The binder covers a mostly helical face of an Hpt domain protein from Eubacteriales, where exposed hydrophobic side chains lie beside a run of basic residues. It is an antibody Fv, and both chains reach this surface.

Target sequence: MNVEECYTKIGGSYATAVRLFKTDERIIKYFKIMQKDTNLDVLCKALEQNDYETAFCAAHTLKGLALNMQFTALADEVSALTELLRPREANVNIMPLLSKTKQTYQTTLSYIDTCLESTERRSCCEYER

Starting design: VH: QVQLQQSGPRLVRPSQTLSLTCAISGDFKSPFLILWSWIRQSPSRGLEWLGRTFSFFNILNDYAVSVKSRITVNPDTSRNQFTLQLNSVTPEDTALYYCARREEFFDDPDDVKEYWGQGTLVTVSS VL: QSALTQPASVSGSPGQSITISCTGTSSDVERLSYVSWYQQHPDKAPKVLLYEVSQRMSGVSSRFSGSKSGNTASLTISGLQAEDQADYHCSSDLILTEVVFGGGTKLTVL

A model of the two together, with the target as the first chain:
Amino acid sequence: MNVEECYTKIGGSYATAVRLFKTDERIIKYFKIMQKDTNLDVLCKALEQNDYETAFCAAHTLKGLALNMQFTALADEVSALTELLRPREANVNIMPLLSKTKQTYQTTLSYIDTCLESTERRSCCEYER
Amino acid sequence: QVQLQQSGPRLVRPSQTLSLTCAISGDFKSPFLILWSWIRQSPSRGLEWLGRTFSFFNILNDYAVSVKSRITVNPDTSRNQFTLQLNSVTPEDTALYYCARREEFFDDPDDVKEYWGQGTLVTVSS
Amino acid sequence: QSALTQPASVSGSPGQSITISCTGTSSDVERLSYVSWYQQHPDKAPKVLLYEVSQRMSGVSSRFSGSKSGNTASLTISGLQAEDQADYHCSSDLILTEVVFGGGTKLTVL
């Protein structure tokens, strides 16, 4: 799965991403860095502790990540979650939307992993594993 | 004009901690990705990357395997500074130490910039 | 334990072209997509010439070009000039693990 196919599976805009980052290789570098993102974990832990300030900040950061990387599907969900968290207080709609956002985030990382593995195999195809 | 200014001791005794500071000054844009690195150079080993901090959506650190147990790097974005601490030094840590800053942008003709400090020669000797 | 191998020295005459190689192990092929090249004059800090194999830093002469094939990256300097006499280093960024430098190559002009 190449980078363009990965964006299609994720529900994002490859055309916009490659215009901003110039090359698939640059995008691949940012994919690798994104795999170390901790903001979803921070968000989930903050909500378990009723720390709505930390939860809002983590959601706002995830929104920035999704928008800048052009993960449109994830960005829409995190944006909605960010607005639910903006008051910094409990809301019955937070947990259902968190669950959906968590699934989309994990699916996004899964497609990124598949893309990165395919890139490694293409680079080594002449060598044989 | 962006400049990196290094400071820290030139002589450190074995078993002590080497501490170096790198400060950035000048006018600069807001990068998409910032990488701060420490690199050292010696006649026997050439250029040797020690570690970096990079700022993307998190602050993350990478360290060279050879020093991973002894090294800490600390960014201070509010002061535009980056520090190195290398614990339990030996004479083999004698080298010329550089800091480097790489900035990456998107939607810009000059999408990568990289700056190096002047170097600090550190001698580890009793 | 990744290592990048460069020739210890190369030489050329003014006006000629030379190529400096930077060879990784077979496991380094993907990582060579992130090779940078540095020029270092005596008693100066390294100066980056190229990044991501072939991208020139702003202000770097078009006489400097880069390429890769398999597990080898190459720096080519065309139209050699006396000021090109320096040490040249390659590096590869092993994203989220480490950065590796080659051993360096001394270029002599003349």
């Amino acid at each position: 799965m190449n980078v363009e196919e990965c964006y299609t599976k994720i529900g994002g805009s490859y055309a916009t991403a490659v215009r901003l980052f110039k090359t698939d290789e640059r995008i691949i570098k940012y994919f690798k860095i994104m795999q170390k993102d901790t903001n979803l974990d921070v968000l989930c832990k903050a909500l378990e502790q009723n720390d709505y300030e930390t939860a809002f900040c983590a959601a706002h950061t995830l929104k920035g990540l999704a928008l800048n990387m052009q993960f449109t599907a994830l960005a829409d969900e995190v944006s909605a979650l960010t607005e639910l968290l903006r008051p910094r207080e409990a809301n019955v709609n937070i947990m259902p939307l968190l669950s959906k956002t968590k699934q989309t985030y994990q699916t996004t990382l899964s497609y990124i992993d598949t893309c990165l593995e395919s890139t490694e195999r293409r680079s080594c195809c002449e060598y044989e594993r | 004009q962006v400049q990196l200014q290094q400071s820290g001791p030139r002589l450190v005794r074995p078993s002590q901690t080497l501490s170096l500071t790198c400060a950035i000054s000048g006018d600069f844009k807001s990068p998409f990705l910032i990488l701060w690195s420490w690199i050292r150079q010696s006649p026997s080993r050439g250029l040797e990357w020690l570690g970096r901090t990079f700022s993307f959506f998190n602050i993350l650190n990478d360290y060279a395997v050879s020093v991973k147990s002894r090294i800490t790097v600390n960014p201070d974005t509010s002061r535009n500074q980056f520090t190195l601490q290398l614990n339990s030094v030996t004479p083999e840590d004698t080298a010329l130490y550089y800091c480097a800053r790489r900035e990456e942008f998107f939607d810009d003709p000059d999408d990568v910039k990289e700056y190096w400090g002047q170097g600090t020669l550190v001698t580890v000797s009793s | 334990q990744s290592a990048l191998t460069q020739p210890a020295s190369v030489s050329g005459s003014p006006g000629q072209s030379i190529t400096i190689s930077c060879t990784g192990t077979s496991s380094d092929v993907e990582r060579l997509s992130y090779v940078s090249w540095y020029q270092q004059h005596p008693d100066k800090a390294p100066k980056v010439l190229l990044y991501e194999v072939s991208q020139r830093m702003s202000g770097v002469s078009s006489r400097f070009s880069g390429s890769k094939s398999g597990n080898t990256a190459s720096l080519t300097i065309s139209g050699l000039q006396a000021e090109d006499q320096a040490d040249y280093h390659c590096s590869s960024d092993l994203i989220l693990t480490e950065v590796v430098f080659g051993g360096g190559t001394k270029l002599t002009v003349l």

Binder residues are labelled heavy or light, and residues with no chain label belong to the target. Numbering runs sequentially along each chain and follows no antibody scheme. The structures are computational predictions, and every outcome is calculated from their interfaces, not measured. Each round modifies the baseline, meaning the best design up to that point.

Round 1 makes the swap heavy F54I in CDR-H2, and predicted binding is much stronger. Phenylalanine and isoleucine both rest against I33, while heavy L33 gains a contact with Y30. A compact, branched side chain may fit better against this helix than a ring, although the contacts change too little to explain so large a gain. Heavy I54 enters the baseline.

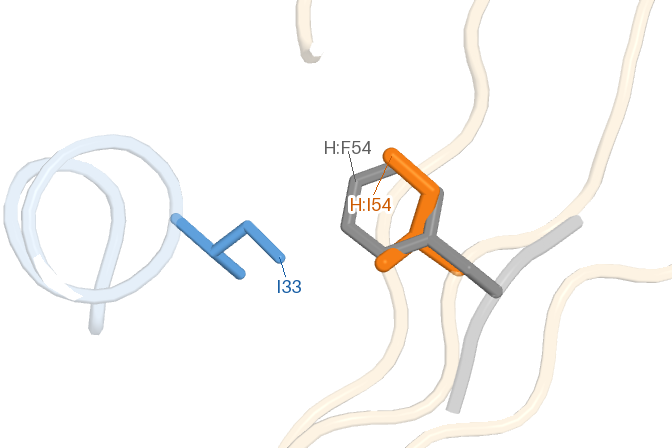
Heavy F54I beside target I33, with the old side chain in gray, the new one in orange and the target in blue. Throughout, dashed lines are the polar contacts of just the one model drawn; the discussion ignores those that don't recur across predictions.

In round 2, heavy F106P in CDR-H3 is predicted to improve binding. Proline keeps the phenylalanine's packing against L20 and F21 but no longer reaches N68. Elsewhere, light S33 meets E25, heavy L33 leaves Y30, and heavy R102 no longer sits near the like charge of K29. Proline may steady the loop while still covering the hydrophobic patch. The swap is carried forward.

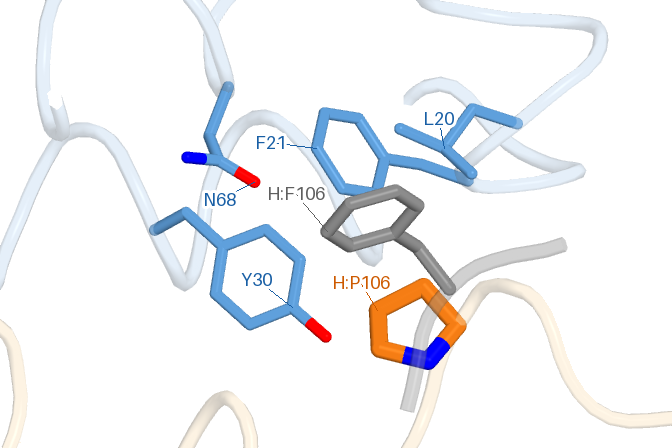
Heavy F106P with target L20, F21, Y30 and N68.

Round 3 combines heavy F57Q, light S26R and light E30W, which together are predicted to weaken binding greatly. In CDR-H2, heavy F57 lies across T61, G64, L65 and N68 and makes a backbone hydrogen bond to N39; glutamine retains only T61 and L65. In CDR-L1, light W30 touches I28, K32, T119 and E120 but gives up the glutamate's salt bridge to K32. Light position 26 grazes Y127 either way. Losing the ring or the salt bridge could each be costly, and the baseline is unchanged.

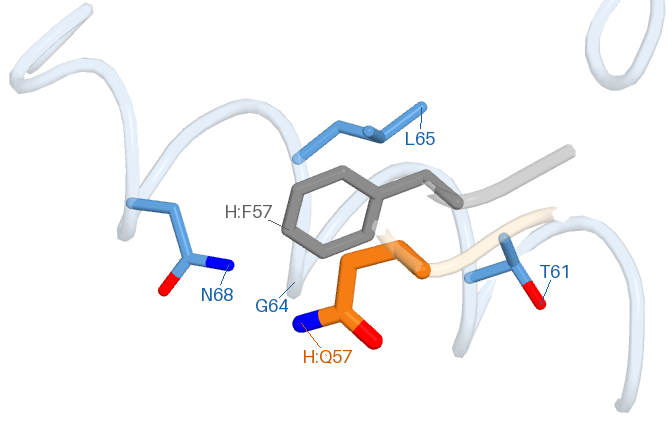
Heavy F57Q with target T61, G64, L65 and N68.

Round 4 introduces heavy F56V, heavy N58Q and light I95Q, and predicted binding is much weaker. Heavy F56 covers Y30, I33 and L65, whereas valine only just reaches I33. Light I95 in CDR-L3 lies along K29, K32 and I33, whereas glutamine merely brushes E120. Heavy Q58 adds hydrogen bonds to T38 and N39, and its neighbour heavy F57 trades T61 and N39 for M34 and M69. The lost hydrophobic cover around I33 probably outweighs the new bonds, though no swap is isolated. The set is dropped.

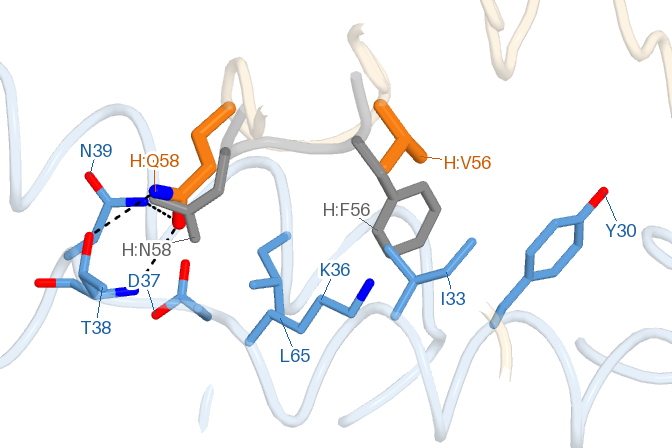
Heavy N58Q and heavy F56V with target Y30, I33, K36 to N39 and L65.

Light L96F, the CDR-L3 swap of round 5, is predicted to be tolerated, with binding about level. Leucine contacts K36, and phenylalanine extends this to K32 and I33. Heavy L33 regains Y30, while heavy F57 loses its backbone bond to N39. The wider footprint brings no net benefit, so the baseline keeps leucine.

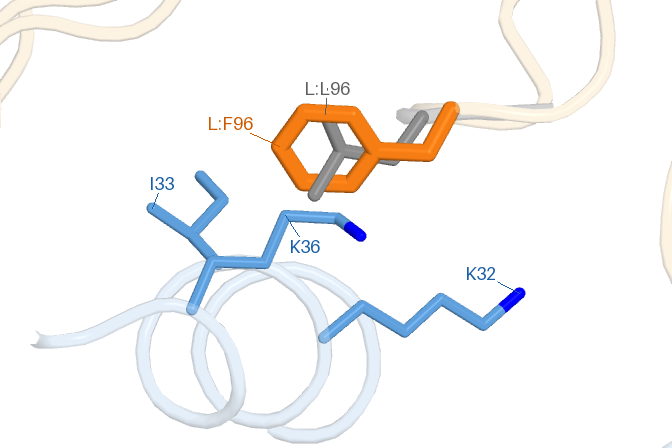
Light L96F with target K32, I33 and K36.

Round 6 tries heavy E104P, heavy D111L and light Y51T, a set predicted to be severely damaging. In the baseline's CDR-H3, heavy E104 forms a salt bridge with K29 and a hydrogen bond with Y30, and heavy D111 pairs with K22 and R26. Light Y51, in the framework, only skims R26. The variant cannot be placed reliably on the target, so its contacts are unknown. Removing two acids that face a basic patch is a plausible cause, and none of the swaps is kept.

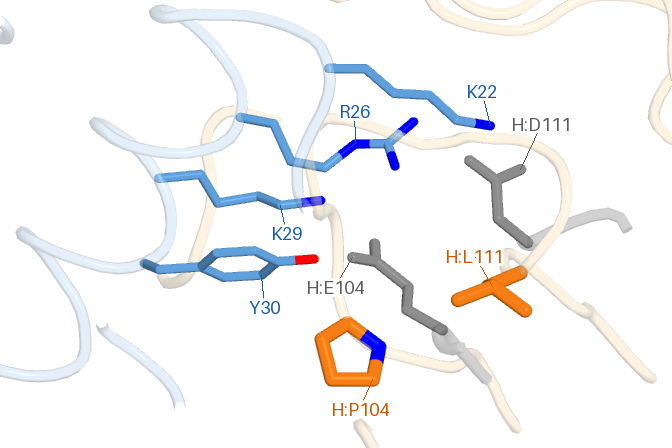
Heavy E104P and heavy D111L, laid onto the baseline's pose, with target K22, R26, K29 and Y30.

In round 7, heavy F56Y, heavy N58H and heavy P106I are together predicted to impair binding. Heavy Y56 holds I33 but loses Y30 and L65, and heavy I106 holds F21 but loses L20. Heavy H58 gains hydrogen bonds to the backbone of I33, K36 and D37. Heavy D107 also bonds to the L20 backbone, while heavy R102 returns to the vicinity of K29. The added hydrogen bonds appear not to make up for thinner packing and possible charge repulsion. The baseline stands.

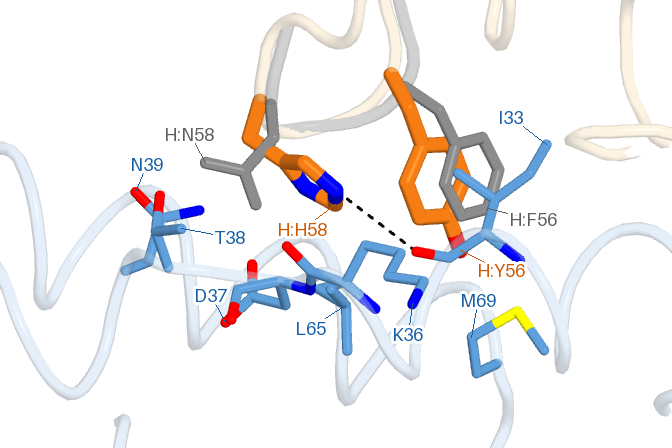
Heavy N58H and heavy F56Y with target I33, K36 to N39, L65 and M69.

With light L96I in round 8, predicted binding is weaker. Like phenylalanine at this position, isoleucine adds K32 and I33 to the existing K36 contact, so the contacts do not explain the difference. Branching next to the backbone may suit this loop poorly. Leucine stays.

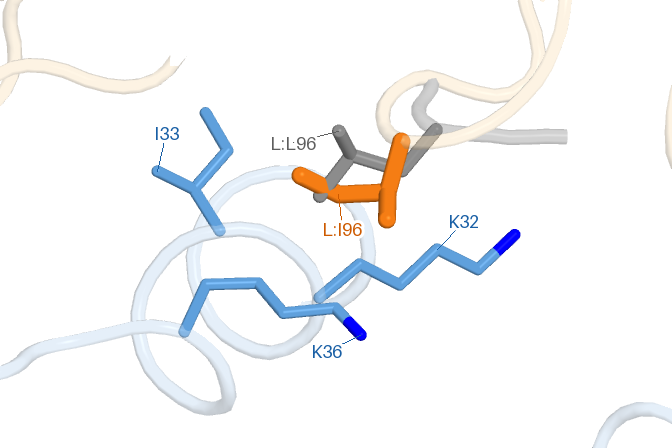
Light L96I with target K32, I33 and K36.

Round 9 takes heavy N58H alone, and predicted binding is essentially unchanged. Asparagine sits loosely against K36 to N39, while histidine packs against K36 and D37 and hydrogen-bonds to D37 and the K36 backbone. Such bonds may only repay the cost of displacing water. The result suggests that the loss in round 7 owes more to the other two swaps. Histidine is not adopted.

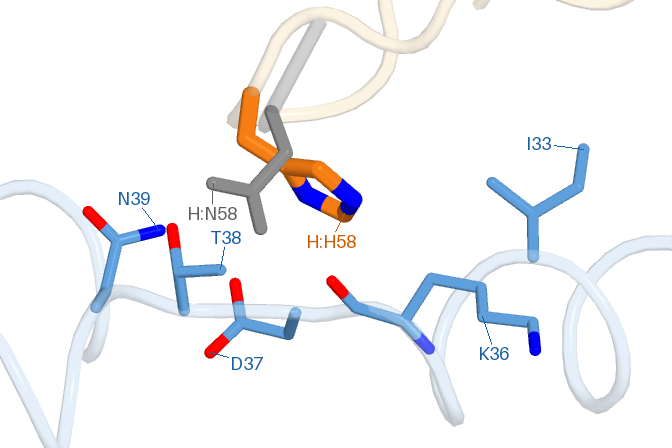
Heavy N58H with target I33 and K36 to N39.

Round 10 places light Y34D in CDR-L1 and is predicted to weaken binding. Tyrosine lies against E25 and hydrogen-bonds to its backbone, whereas the shorter aspartate makes only a glancing contact with K29. Light S33 also loses E25. New contacts from heavy P106 to Y30 and from light L96 to K32 apparently do not compensate, and the baseline retains tyrosine.

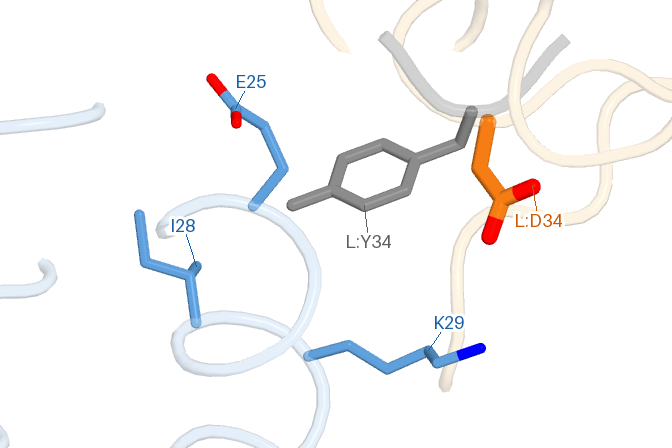
Light Y34D with target E25, I28 and K29.

Heavy F57L, in round 11, is predicted to be damaging. Leucine keeps L65 and picks up D37, but gives up T61, G64, N68 and the backbone bond to N39. Glycine leaves a shallow hollow on a helix, and a flat ring probably covers the one at G64 better than leucine or the glutamine of round 3. Heavy F57 remains.

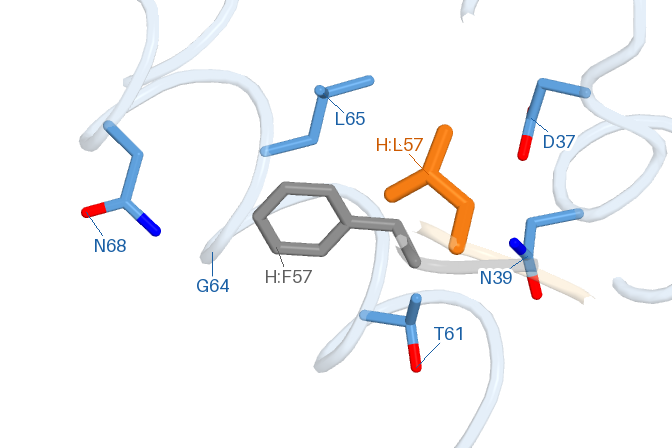
Heavy F57L with target D37, N39, T61, G64, L65 and N68.

Round 12 joins heavy I54L, light S26Y and light L96I, and predicted binding is far weaker. Heavy L54 still meets I33, light Y26 loses the serine's faint contact with Y127, and light I96 adds K32 to K36. Light S33 comes away from E25. Light L96I is already unfavorable alone, and the larger loss may reflect a need for a particular shape at heavy position 54, but the contacts do not settle this. All three are set aside.

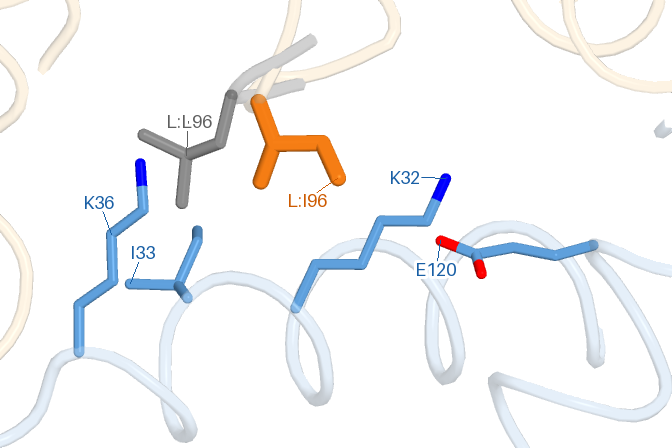
Light L96I with target K32, I33, K36 and E120.

In round 13, light Y34V is predicted to impair binding sharply. Valine makes no lasting contact with the target, so the tyrosine's packing and hydrogen bond at E25 both vanish, along with the contact from light S33. Valine is probably too short to reach, and unlike aspartate it has no charge to offer K29. The baseline is kept.

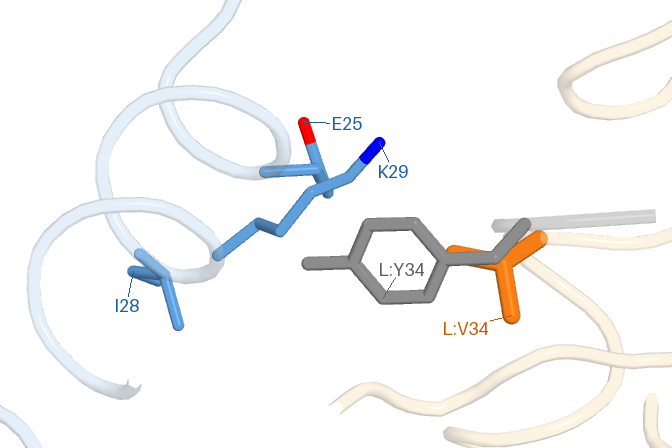
Light Y34V with target E25, I28 and K29.

Round 14 brings together heavy N58Q, heavy D107G and light L94I, a combination predicted to be advantageous. In place of the asparagine's loose contacts, heavy Q58 packs against D37 and hydrogen-bonds to the backbone of K36 and T38 and to the T38 side chain. Heavy G107 makes a backbone-to-backbone bond with L20, which the baseline's aspartate only grazes. Light position 94 stays at the edge of K32, and heavy L33 loses I33. Glutamine's reach and glycine's flexibility may both help, but neither is tested alone, and heavy N58Q also belongs to the unfavorable set of round 4. All three swaps enter the baseline.

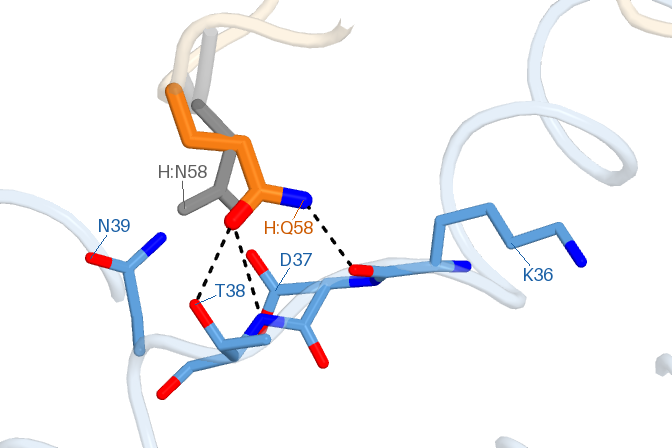
Heavy N58Q with target K36, D37, T38 and N39.

Round 15 tests light S33E in CDR-L1, which is predicted to be tolerated without gain. Glutamate touches E25 as serine does, but brings two negative charges together, and light S26 settles against Y127. Any repulsion may be softened by solvent or offset by the added packing. Serine stays in the baseline.

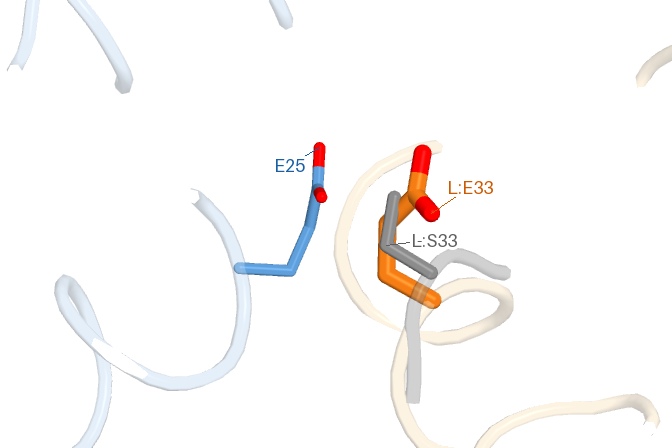
Light S33E with target E25.

Round 16 applies light Y34D to the updated baseline, and predicted binding is about the same. As in round 10, the packing and backbone bond at E25 give way to a marginal contact with K29. This time light S33 does not lose E25, which may help explain why the same swap fares differently. It is not carried forward.

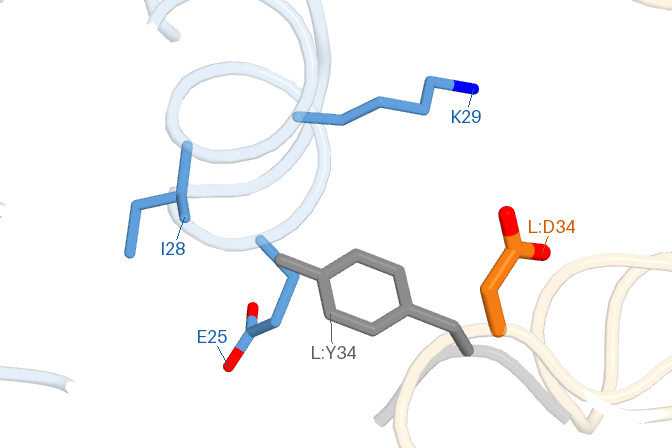
Light Y34D with target E25, I28 and K29.

The best design overall is that of round 14, carrying heavy F54I, heavy N58Q, heavy F106P, heavy D107G and light L94I. Its modelled interface is confident, and its predicted binding is much stronger than the starting design's.

Final design: VH: QVQLQQSGPRLVRPSQTLSLTCAISGDFKSPFLILWSWIRQSPSRGLEWLGRTISFFQILNDYAVSVKSRITVNPDTSRNQFTLQLNSVTPEDTALYYCARREEFPGDPDDVKEYWGQGTLVTVSS VL: QSALTQPASVSGSPGQSITISCTGTSSDVERLSYVSWYQQHPDKAPKVLLYEVSQRMSGVSSRFSGSKSGNTASLTISGLQAEDQADYHCSSDIILTEVVFGGGTKLTVL

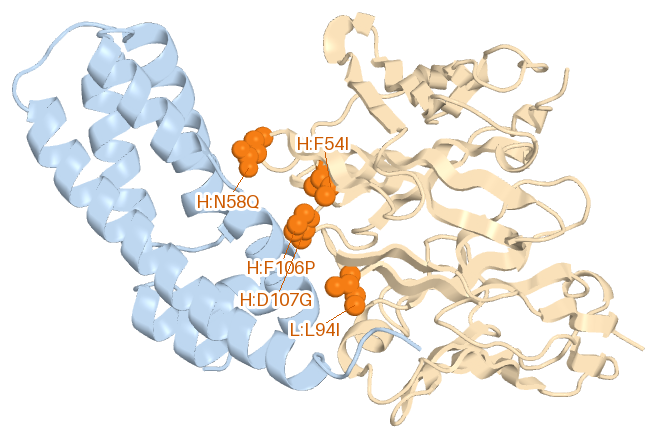
The whole final complex, with the target in pale blue, the binder in pale orange and the side chains that differ from the start as orange spheres.

The predictions favor a hydrophobic centre over Y30, I33 and L65: isoleucine at heavy 54, phenylalanine at heavy 57 and, on evidence from combined swaps, phenylalanine at heavy 56 and isoleucine at light 95. Proline at heavy 106 suits L20 and F21. Glutamine at heavy 58 and glycine at heavy 107, favored as part of one set, bond to the target's backbone. The basic residues are met by acids, with heavy E104 at K29, heavy D111 at K22 and R26, light E30 at K32 and light E52 at R26, though none is varied alone.

Tyrosine is the safest choice at light 34, where valine is strongly disfavored and the effect of aspartate depends on the rest of the design. Light 96 accepts leucine or phenylalanine but does worse with isoleucine. The predictions argue against shrinking the rings at heavy 56 and 57, stripping the CDR-H3 acids, or giving up central packing in exchange for extra hydrogen bonds.